# A nanobody interface with a bacterial TrpR-like protein

An aspartate at the end of a helix marks the site on the target, a bacterial TrpR-like protein, and offers both its side chain and its backbone for hydrogen bonding. A short loop follows it, and nearby helices present hydrophobic and charged groups. Every structure and every effect on binding described here is predicted by computation, not measured.

Target sequence: MVKIGKKEKNGELYKAILQLKDEQECYDFFQDLCTVSELRSMEQRFEVASLLDDGMIYNDILERTGASSATISRVNRSLSYGTGAYEKLFRRIKRKQDDEPV

Starting nanobody, numbered sequentially along the chain: QVQLQESGGGLVQPGGSLRLSCAASGFTISNYTLYWVRQAPEKGLEWVSTITPTFGRIYYKDSVKGRFTVSRDNAKNTLYLQMNSLKPEDAAQYYCATSQRVRGIVPRYRGQGTQVTVSS

Backbone model:
Amino acid sequence: MVKIGKKEKNGELYKAILQLKDEQECYDFFQDLCTVSELRSMEQRFEVASLLDDGMIYNDILERTGASSATISRVNRSLSYGTGAYEKLFRRIKRKQDDEPV
Amino acid sequence: QVQLQESGGGLVQPGGSLRLSCAASGFTISNYTLYWVRQAPEKGLEWVSTITPTFGRIYYKDSVKGRFTVSRDNAKNTLYLQMNSLKPEDAAQYYCATSQRVRGIVPRYRGQGTQVTVSS
């Protein structure tokens, strides 16, 4: 018997995140929301994801970031088989960093 | 045709400086992970530095931190390595290289290199 209560869970956190106005506000919010360990872990996973997307190979990422092989493997699976959120975000970021015409 | 051409190598005294260039053609460097690697005689390739496209992260081998600076000029499609305070152990053939993730495959390309000699 599936409980009806799952529909009551909403996106209040995500709506609040969309109200953050700059990098410093984001950092302050996540510092308050997370433990230090959680914050560092999230930052490391994001760094690993961006490096994988950029084409850095596994051994280089391990040496440069100090992330465990288990972390790199899990992030790689999320990048390859997740929701596509990483890919959408990184493409958006790269477009803002593209060369201007010469 | 993806091409990388290094230049700017030469002979320098210890403590001197050189600026290496890596001119790229056939692709846009701002979309690729870019590397400097080097090879001394009878040694394997040694990683020197990496610059990544998404956030512009720059990584250096510990022994060159503070002495070497990577940069790129996207208008000229050129990667640079500014080498200051050069030491005899920095003497090597220097190569630039690229990689990119394409459908889970990471193809890599490398130029022919440029020689750096540090006389002591």
């Amino acid at each position: 018997m599936v409980k009806i209560g799952k529909k009551e869970k909403n996106g209040e956190l995500y709506k609040a995140i969309l109200q953050l106005k700059d990098e410093q506000e984001c950092y302050d919010f996540f510092q308050d929301l997370c433990t230090v360990s959680e914050l560092r872990s999230m930052e490391q996973r994001f760094e690993v994801a961006s490096l994988l997307d950029d084409g850095m190979i596994y051994n280089d990422i391990l040496e440069r970031t100090g992330a465990s092989s288990a972390t790199i493997s899990r992030v790689n699976r999320s990048l390859s088989y997740g929701t596509g959120a990483y890919e959408k975000l990184f493409r958006r970021i790269k477009r803002k960093q593209d060369d201007e015409p010469v | 045709q993806v091409q990388l051409q290094e230049s700017g190598g030469g002979l320098v005294q210890p403590g001197g400086s050189l600026r290496l260039s890596c001119a790229a053609s056939g692709f846009t460097i701002s979309n690729y992970t870019l590397y400097w690697v080097r090879q001394a005689p009878e040694k394997g390739l040694e990683w020197v530095s990496t610059i990544t496209p998404t956030f512009g992260r720059i990584y250096y081998k510990d022994s060159v931190k503070g002495r070497f600076t990577v940069s790129r000029d996207n208008a000229k499609n050129t990667l640079y390595l500014q080498m200051n305070s050069l030491k005899p152990e920095d003497a090597a053939q220097y190569y630039c290289a690229t990689s990119q993730r394409v459908r889970g495959i990471v193809p890599r390309y490398r130029g022919q290199g440029t020689q750096v000699t540090v006389s002591s």

The aspartate, target D54, initially meets binder T33, T52, P53 and T54. Each candidate is compared with the parent sequence, the best design up to that point, and its replacements are carried forward only where stated.

## R57→Y, Y59→W and R108→F

In the binder's CDR2, R57 lies against target E47 and hydrogen-bonds to S50, while Y59 bonds to target E47 and contacts L51 and R64. CDR3 residue R108 grazes target I57. The candidate is favored by the calculation and becomes the parent sequence. Y57 now rests on target L51, W59 on target M56 and R64, and F108 on target I57. Better hydrophobic coverage is a plausible cause, though no single replacement can be credited.

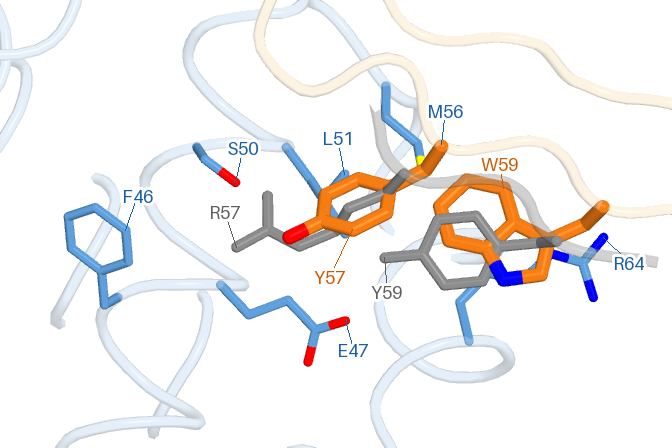
Y59→W and R57→Y near target E47, L51, M56 and R64, with old side chains gray, new ones orange and target residues blue. Only one of the repeated predictions is pictured each time, with dashes for its possible hydrogen bonds; the discussion ignores those that don't recur across predictions.

## Y35→M

Binder Y35, in CDR1, makes only glancing contact with target G55, M56, I57 and D60. With methionine, the design is far less likely to bind, by the model. No reliable pose emerges, so the ring may matter more than its light contacts suggest.

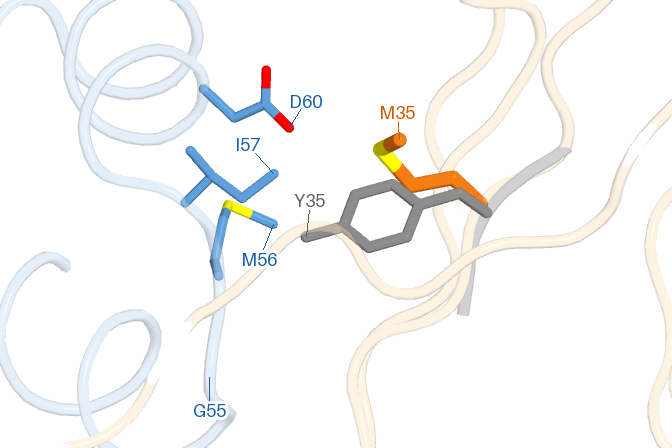
Y35→M laid onto the parent's pose, beside target G55, M56, I57 and D60.

## S30→L, Y35→N and S99→H

Binder S30 has no stable target contact, Y35 skirts the target loop, and S99 hydrogen-bonds to the backbone of target G55. This candidate scores below the parent sequence. H99 leans on G55 without that bond, and neither L30 nor N35 engages the target. Binder Y57 gains contact with target E47, but T33 loses its backbone-to-backbone bond with target D54, and R101 leaves target L79. The lost hydrogen bonds may contribute.

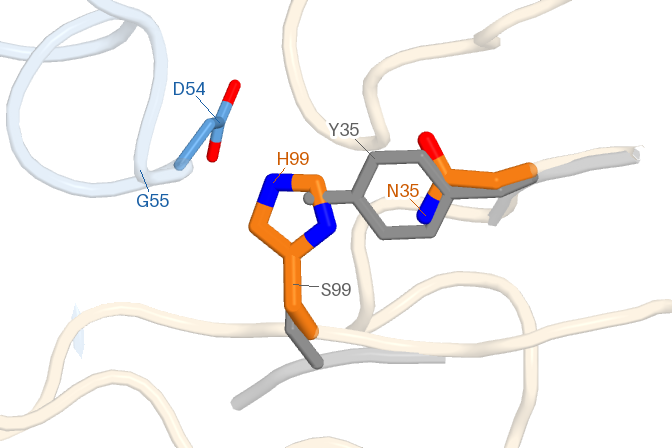
S99→H and Y35→N near target D54 and G55, with the parent laid onto the new pose.

## P53→L, T54→A, S99→G and R101→S

Binder P53 rests on target D54, and T54 hydrogen-bonds to target D54 and Q97. In CDR3, S99 bonds to target G55, while R101 bonds to target N76 and S80 and contacts L79. The calculation strongly disfavors the set and yields no dependable complex. Removing several polar side chains at once is a likely cause.

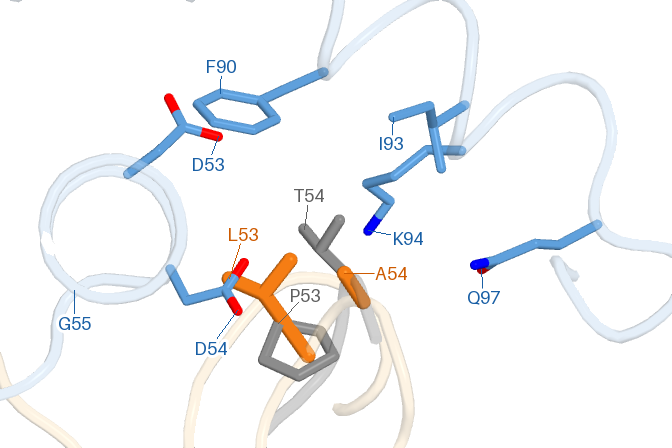
T54→A and P53→L laid onto the parent's pose, near target D54, K94 and Q97.

## R101→S

Binder R101, which reaches target N76, L79 and S80, is now replaced alone. The result is a much poorer predicted binder with no settled pose. Serine is presumably too short to reach that helix.

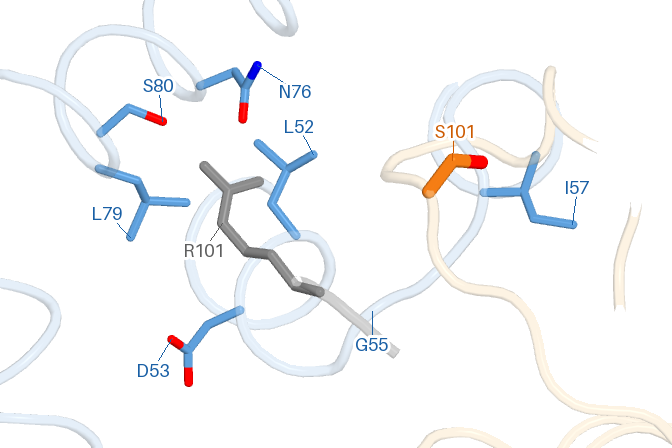
R101→S laid onto the parent's pose, facing target N76, L79 and S80.

## Y35→P

Proline replaces the binder tyrosine that brushes the target loop and D60. The candidate scores far below the parent sequence and cannot be placed reliably. Proline may distort the local strand, but methionine's similar result points to loss of the ring, which could support the binder's own loops.

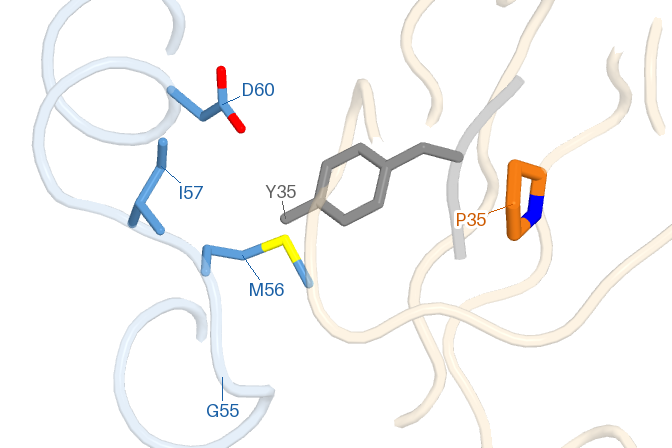
Y35→P beside target G55, M56, I57 and D60.

## N31→R, T33→K, T52→I and R101→K

Binder N31 and T52 touch the target only lightly, T33 bonds to the backbone of target D54, and R101 bonds to target N76 and S80. By the model, this candidate is much less likely to bind, and its pose is unresolved. Lysine may crowd position 33 or fail to reproduce arginine's hydrogen bonds at 101; the effects cannot be separated.

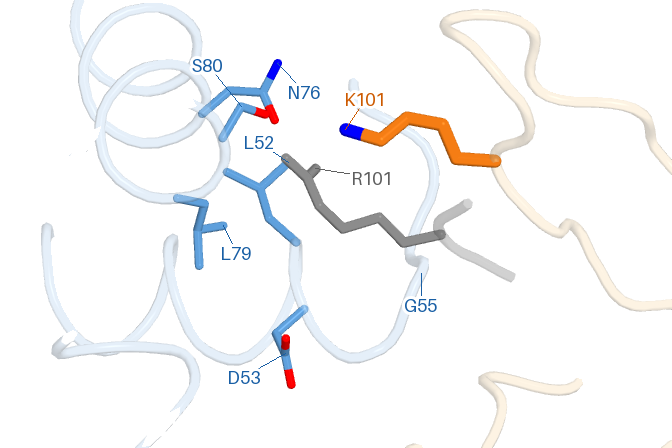
R101→K laid onto the parent's pose, near target N76, L79 and S80.

## T54→S

Binder T54 hydrogen-bonds to target D54 and Q97 and lies against K94. Serine gives a better predicted binder and enters the parent sequence. S54 keeps the bonds to target D54, gives up Q97, and bonds to S50 and K94. Elsewhere, binder T33 and Y57 gain bonds to target M56 and E47, respectively, while F55 leaves target I93. Dropping the methyl group may let the loop settle into this more polar arrangement.

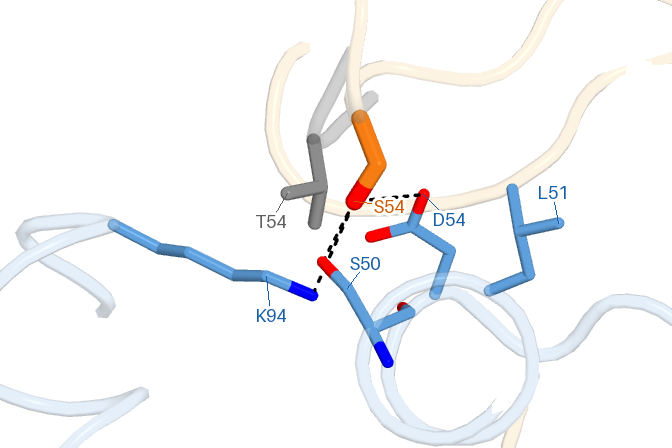
T54→S among target S50, L51, D54 and K94, with the parent laid onto the new pose.

## P53→Y, W59→Y and S99→A

Binder P53 contacts target D54, W59 covers target M56 and R64, and S99 bonds to target G55. The combination is heavily disfavored by the calculation, with no trustworthy pose. The missing hydroxyl at 99 and the added bulk at 53 are both possible causes.

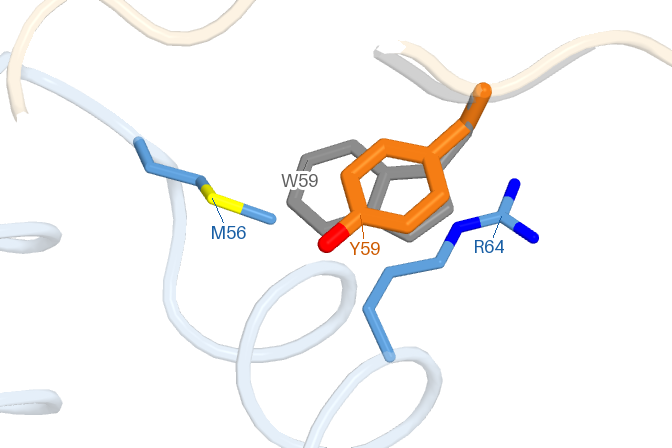
W59→Y laid onto the parent's pose, against target M56 and R64.

## P53→R

Arginine replaces the binder proline resting on target D54. The candidate scores far below the parent sequence. R53 forms salt bridges with target D53 and D54, but also sits close to the positive charge of K94. The pose shifts, and binder T33 and S54 lose bonds to the target backbone. In this setting, repulsion and displacement appear to outweigh the charge pairing.

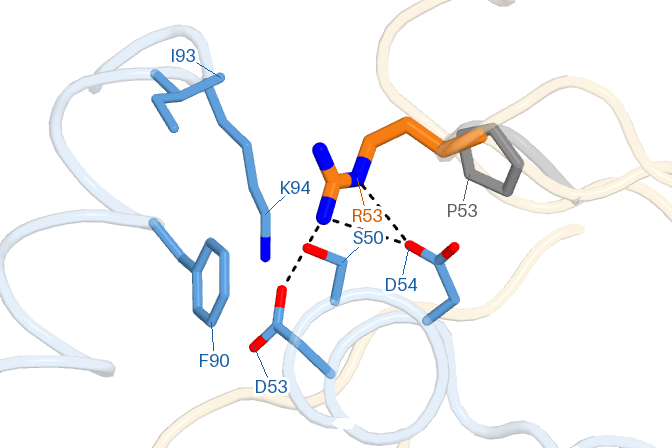
P53→R near target D53, D54 and K94.

## P53→L, F55→Y, W59→Y and R101→G

Binder F55 sits against target F46, E47, S50 and L51. P53 meets target D54, W59 meets target M56 and R64, and R101 bonds to target N76 and S80. A far poorer predicted binder results, without a defined pose. Loss of R101 could suffice, given the result with serine there.

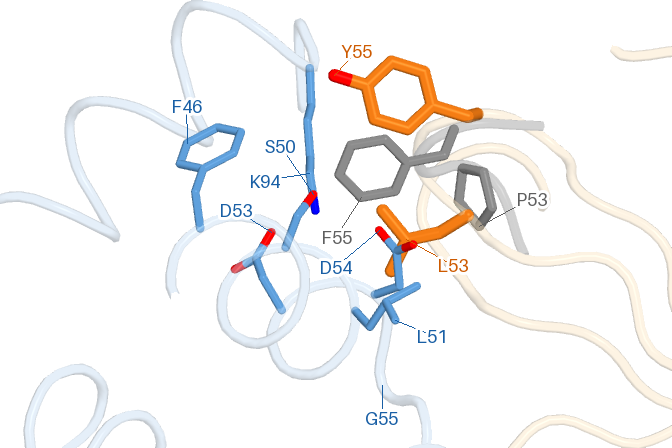
F55→Y and P53→L laid onto the parent's pose, near target F46, S50 and D54.

## V106→A

V106, in the binder's CDR3, lies against target I57. Alanine makes the design much less likely to bind, by the model, and no convincing complex forms. Valine's branched side chain may be needed to cover the target loop or to hold CDR3 in shape.

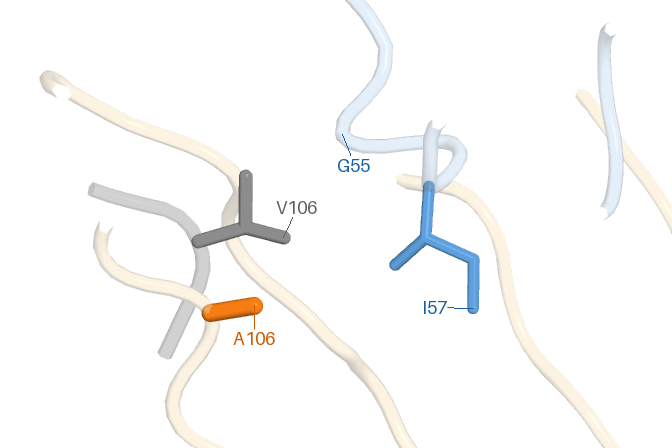
V106→A laid onto the parent's pose, beside target G55 and I57.

## P53→R, S54→L, Y57→R and Q100→R

Binder P53 contacts target D54, S54 bonds to target S50, D54 and K94, Y57 bonds to target E47, and Q100 grazes target G55. This candidate scores above the parent sequence and takes its place.

In a shifted pose, R53 forms salt bridges with target D53 and D54 without the close approach to K94, and R57 pairs with target E47. L54 nestles against target F90, I93 and K94, its backbone bonding to D54 and Q97. Binder F55 regains target I93, and the S30 backbone bonds to target K94, while R100 stays peripheral. Since P53→R alone is strongly disfavored, its value seems to depend on the accompanying replacements.

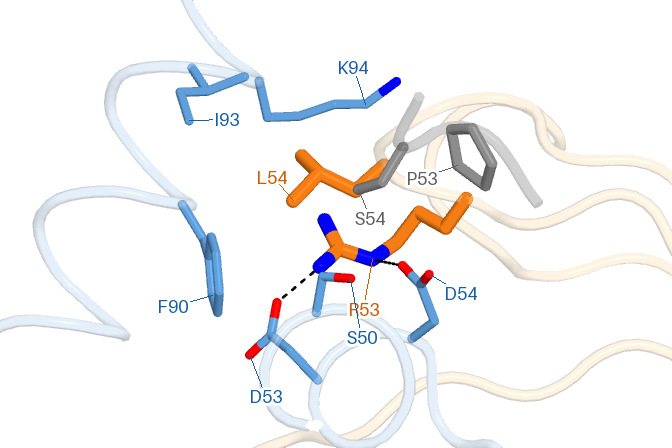
S54→L and P53→R near target D53, D54, F90, I93 and K94, with the parent laid onto the new pose.

## L54→Y

Binder L54 occupies the patch formed by target F90, I93 and K94. The calculation sharply disfavors tyrosine and finds no reliable pose. A position that accommodates threonine, serine and leucine probably lacks room for the ring.

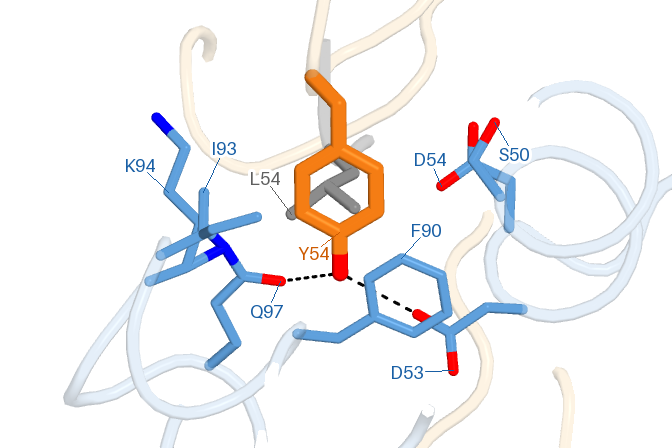
L54→Y beside target F90, I93, K94 and Q97.

## F55→Y

Binder F55 contacts target F46, S50 and I93. Adding a hydroxyl produces a much poorer predicted binder. Y55 retains F46 and S50 but loses I93, and binder S99 loses its bond to target G55. The polar tip likely suits this largely hydrophobic surface poorly.

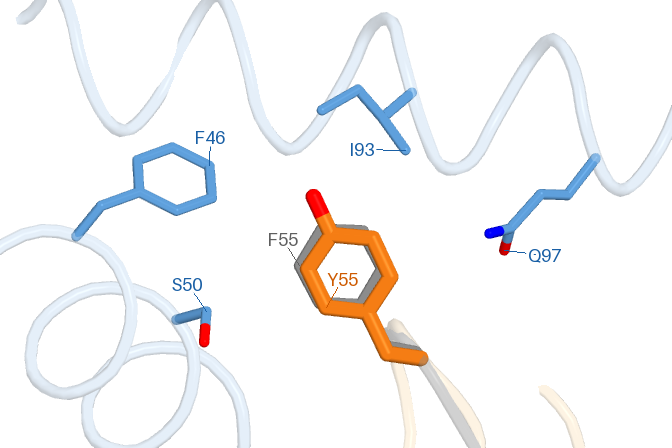
F55→Y near target F46, S50, I93 and Q97.

## S30→D, T33→N, L54→K and W59→G

Binder S30 and T33 bond to target K94 and D54, respectively. L54 covers target F90, I93 and K94, and W59 covers target L51, M56 and R64. The candidate scores far below the parent sequence, and its placement is uncertain. Plausibly, glycine uncovers a broad surface while lysine brings a like charge toward target K94.

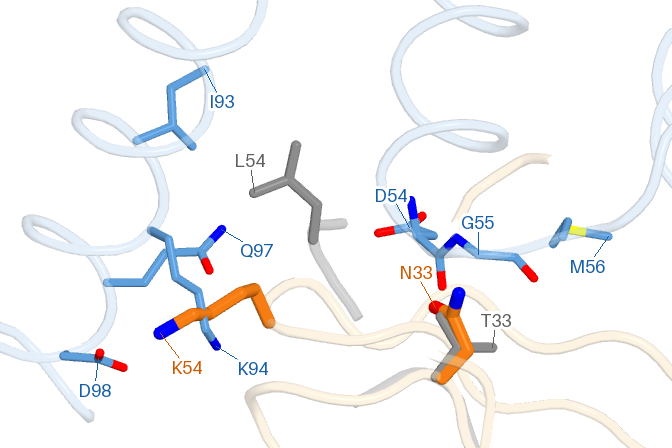
L54→K and T33→N laid onto the parent's pose, near target D54, I93 and K94.

## R53→L

Binder R53 pairs with target D53 and D54. With leucine, the design is less likely to bind, by the model. L53 still touches D54, but the salt bridges disappear, as does the bond from binder S99 to target G55. This suggests that the positive charge contributes in the current pose.

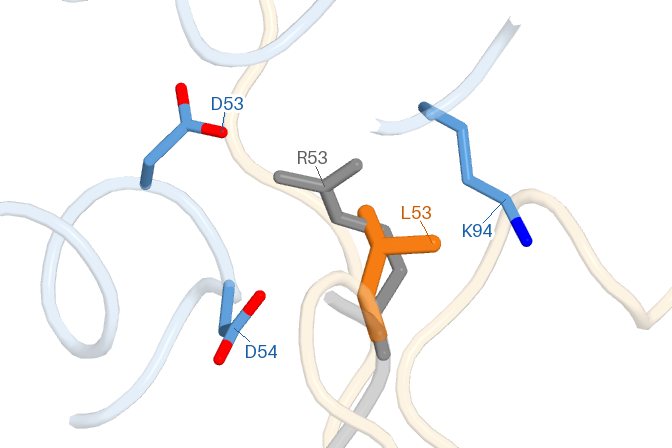
R53→L beside target D53, D54 and K94.

## S30→P, T33→A and R101→L

Binder S30 bonds to target K94, T33 to the backbone of target D54, and R101 to target N76, S80 and the D53 backbone. The set is strongly disfavored by the calculation. P30 keeps its backbone bond, but A33 merely touches D54. L101 keeps the D53 bond and contacts target L52 while losing N76, L79 and S80. New backbone bonds elsewhere apparently fail to offset the lost side-chain bonds.

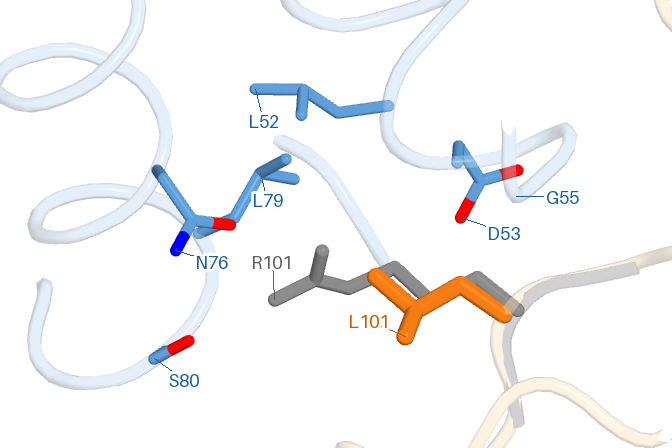
R101→L near target L52, D53, N76, L79 and S80.

## P107→S

Binder P107, in CDR3, has no persistent contact with the target. Serine scores above the parent sequence and is kept. S107 likewise makes no lasting contact, and binder T33 loses its packing against target D54, so the contacts do not explain the gain.

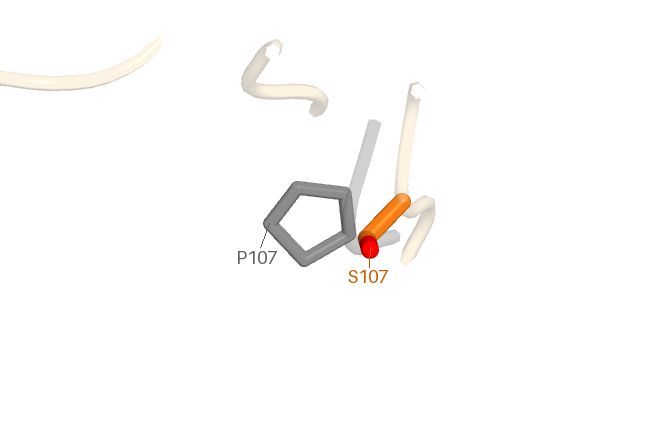
P107→S, with no target residue near enough to be drawn.

## The resulting design and the site's preferences

The P107→S candidate is the best overall and a far better predicted binder than the starting nanobody, with a confidently modelled interface. It carries P53→R, T54→L, Y59→W, Q100→R, P107→S and R108→F; position 57 has returned to arginine.

Final sequence: QVQLQESGGGLVQPGGSLRLSCAASGFTISNYTLYWVRQAPEKGLEWVSTITRLFGRIWYKDSVKGRFTVSRDNAKNTLYLQMNSLKPEDAAQYYCATSRRVRGIVSFYRGQGTQVTVSS

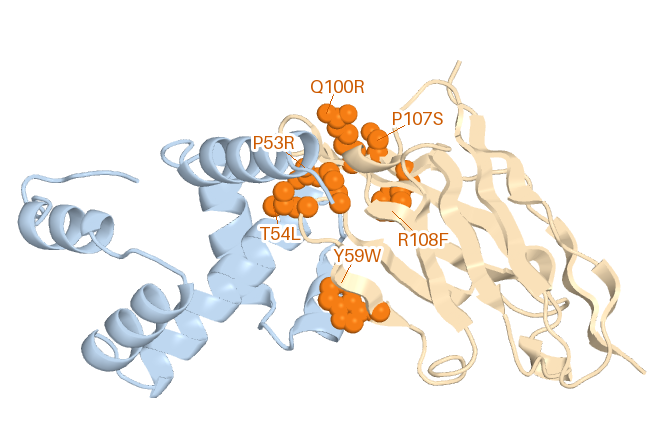
The final complex, with the target pale blue, the binder pale orange and side chains that differ from the start as orange spheres.

The predictions favor arginines reaching the target's polar groups: binder R101 for target N76 and S80, R57 for target E47, and R53 for target D53 and D54, the last only alongside its companion replacements. They also favor hydrophobic cover, with L54 and F55 on the surface around target F46, F90 and I93, W59 over target L51 and M56, and V106 and F108 along the target loop. Small hydroxyl side chains at binder positions 33 and 99 bond to the target backbone, although neither is tested alone.

The calculation disfavors shortening binder R101 or V106, placing tyrosine at 54 or 55, and removing Y35 despite its faint contacts. It also appears to disfavor positive charge that comes too close to target K94.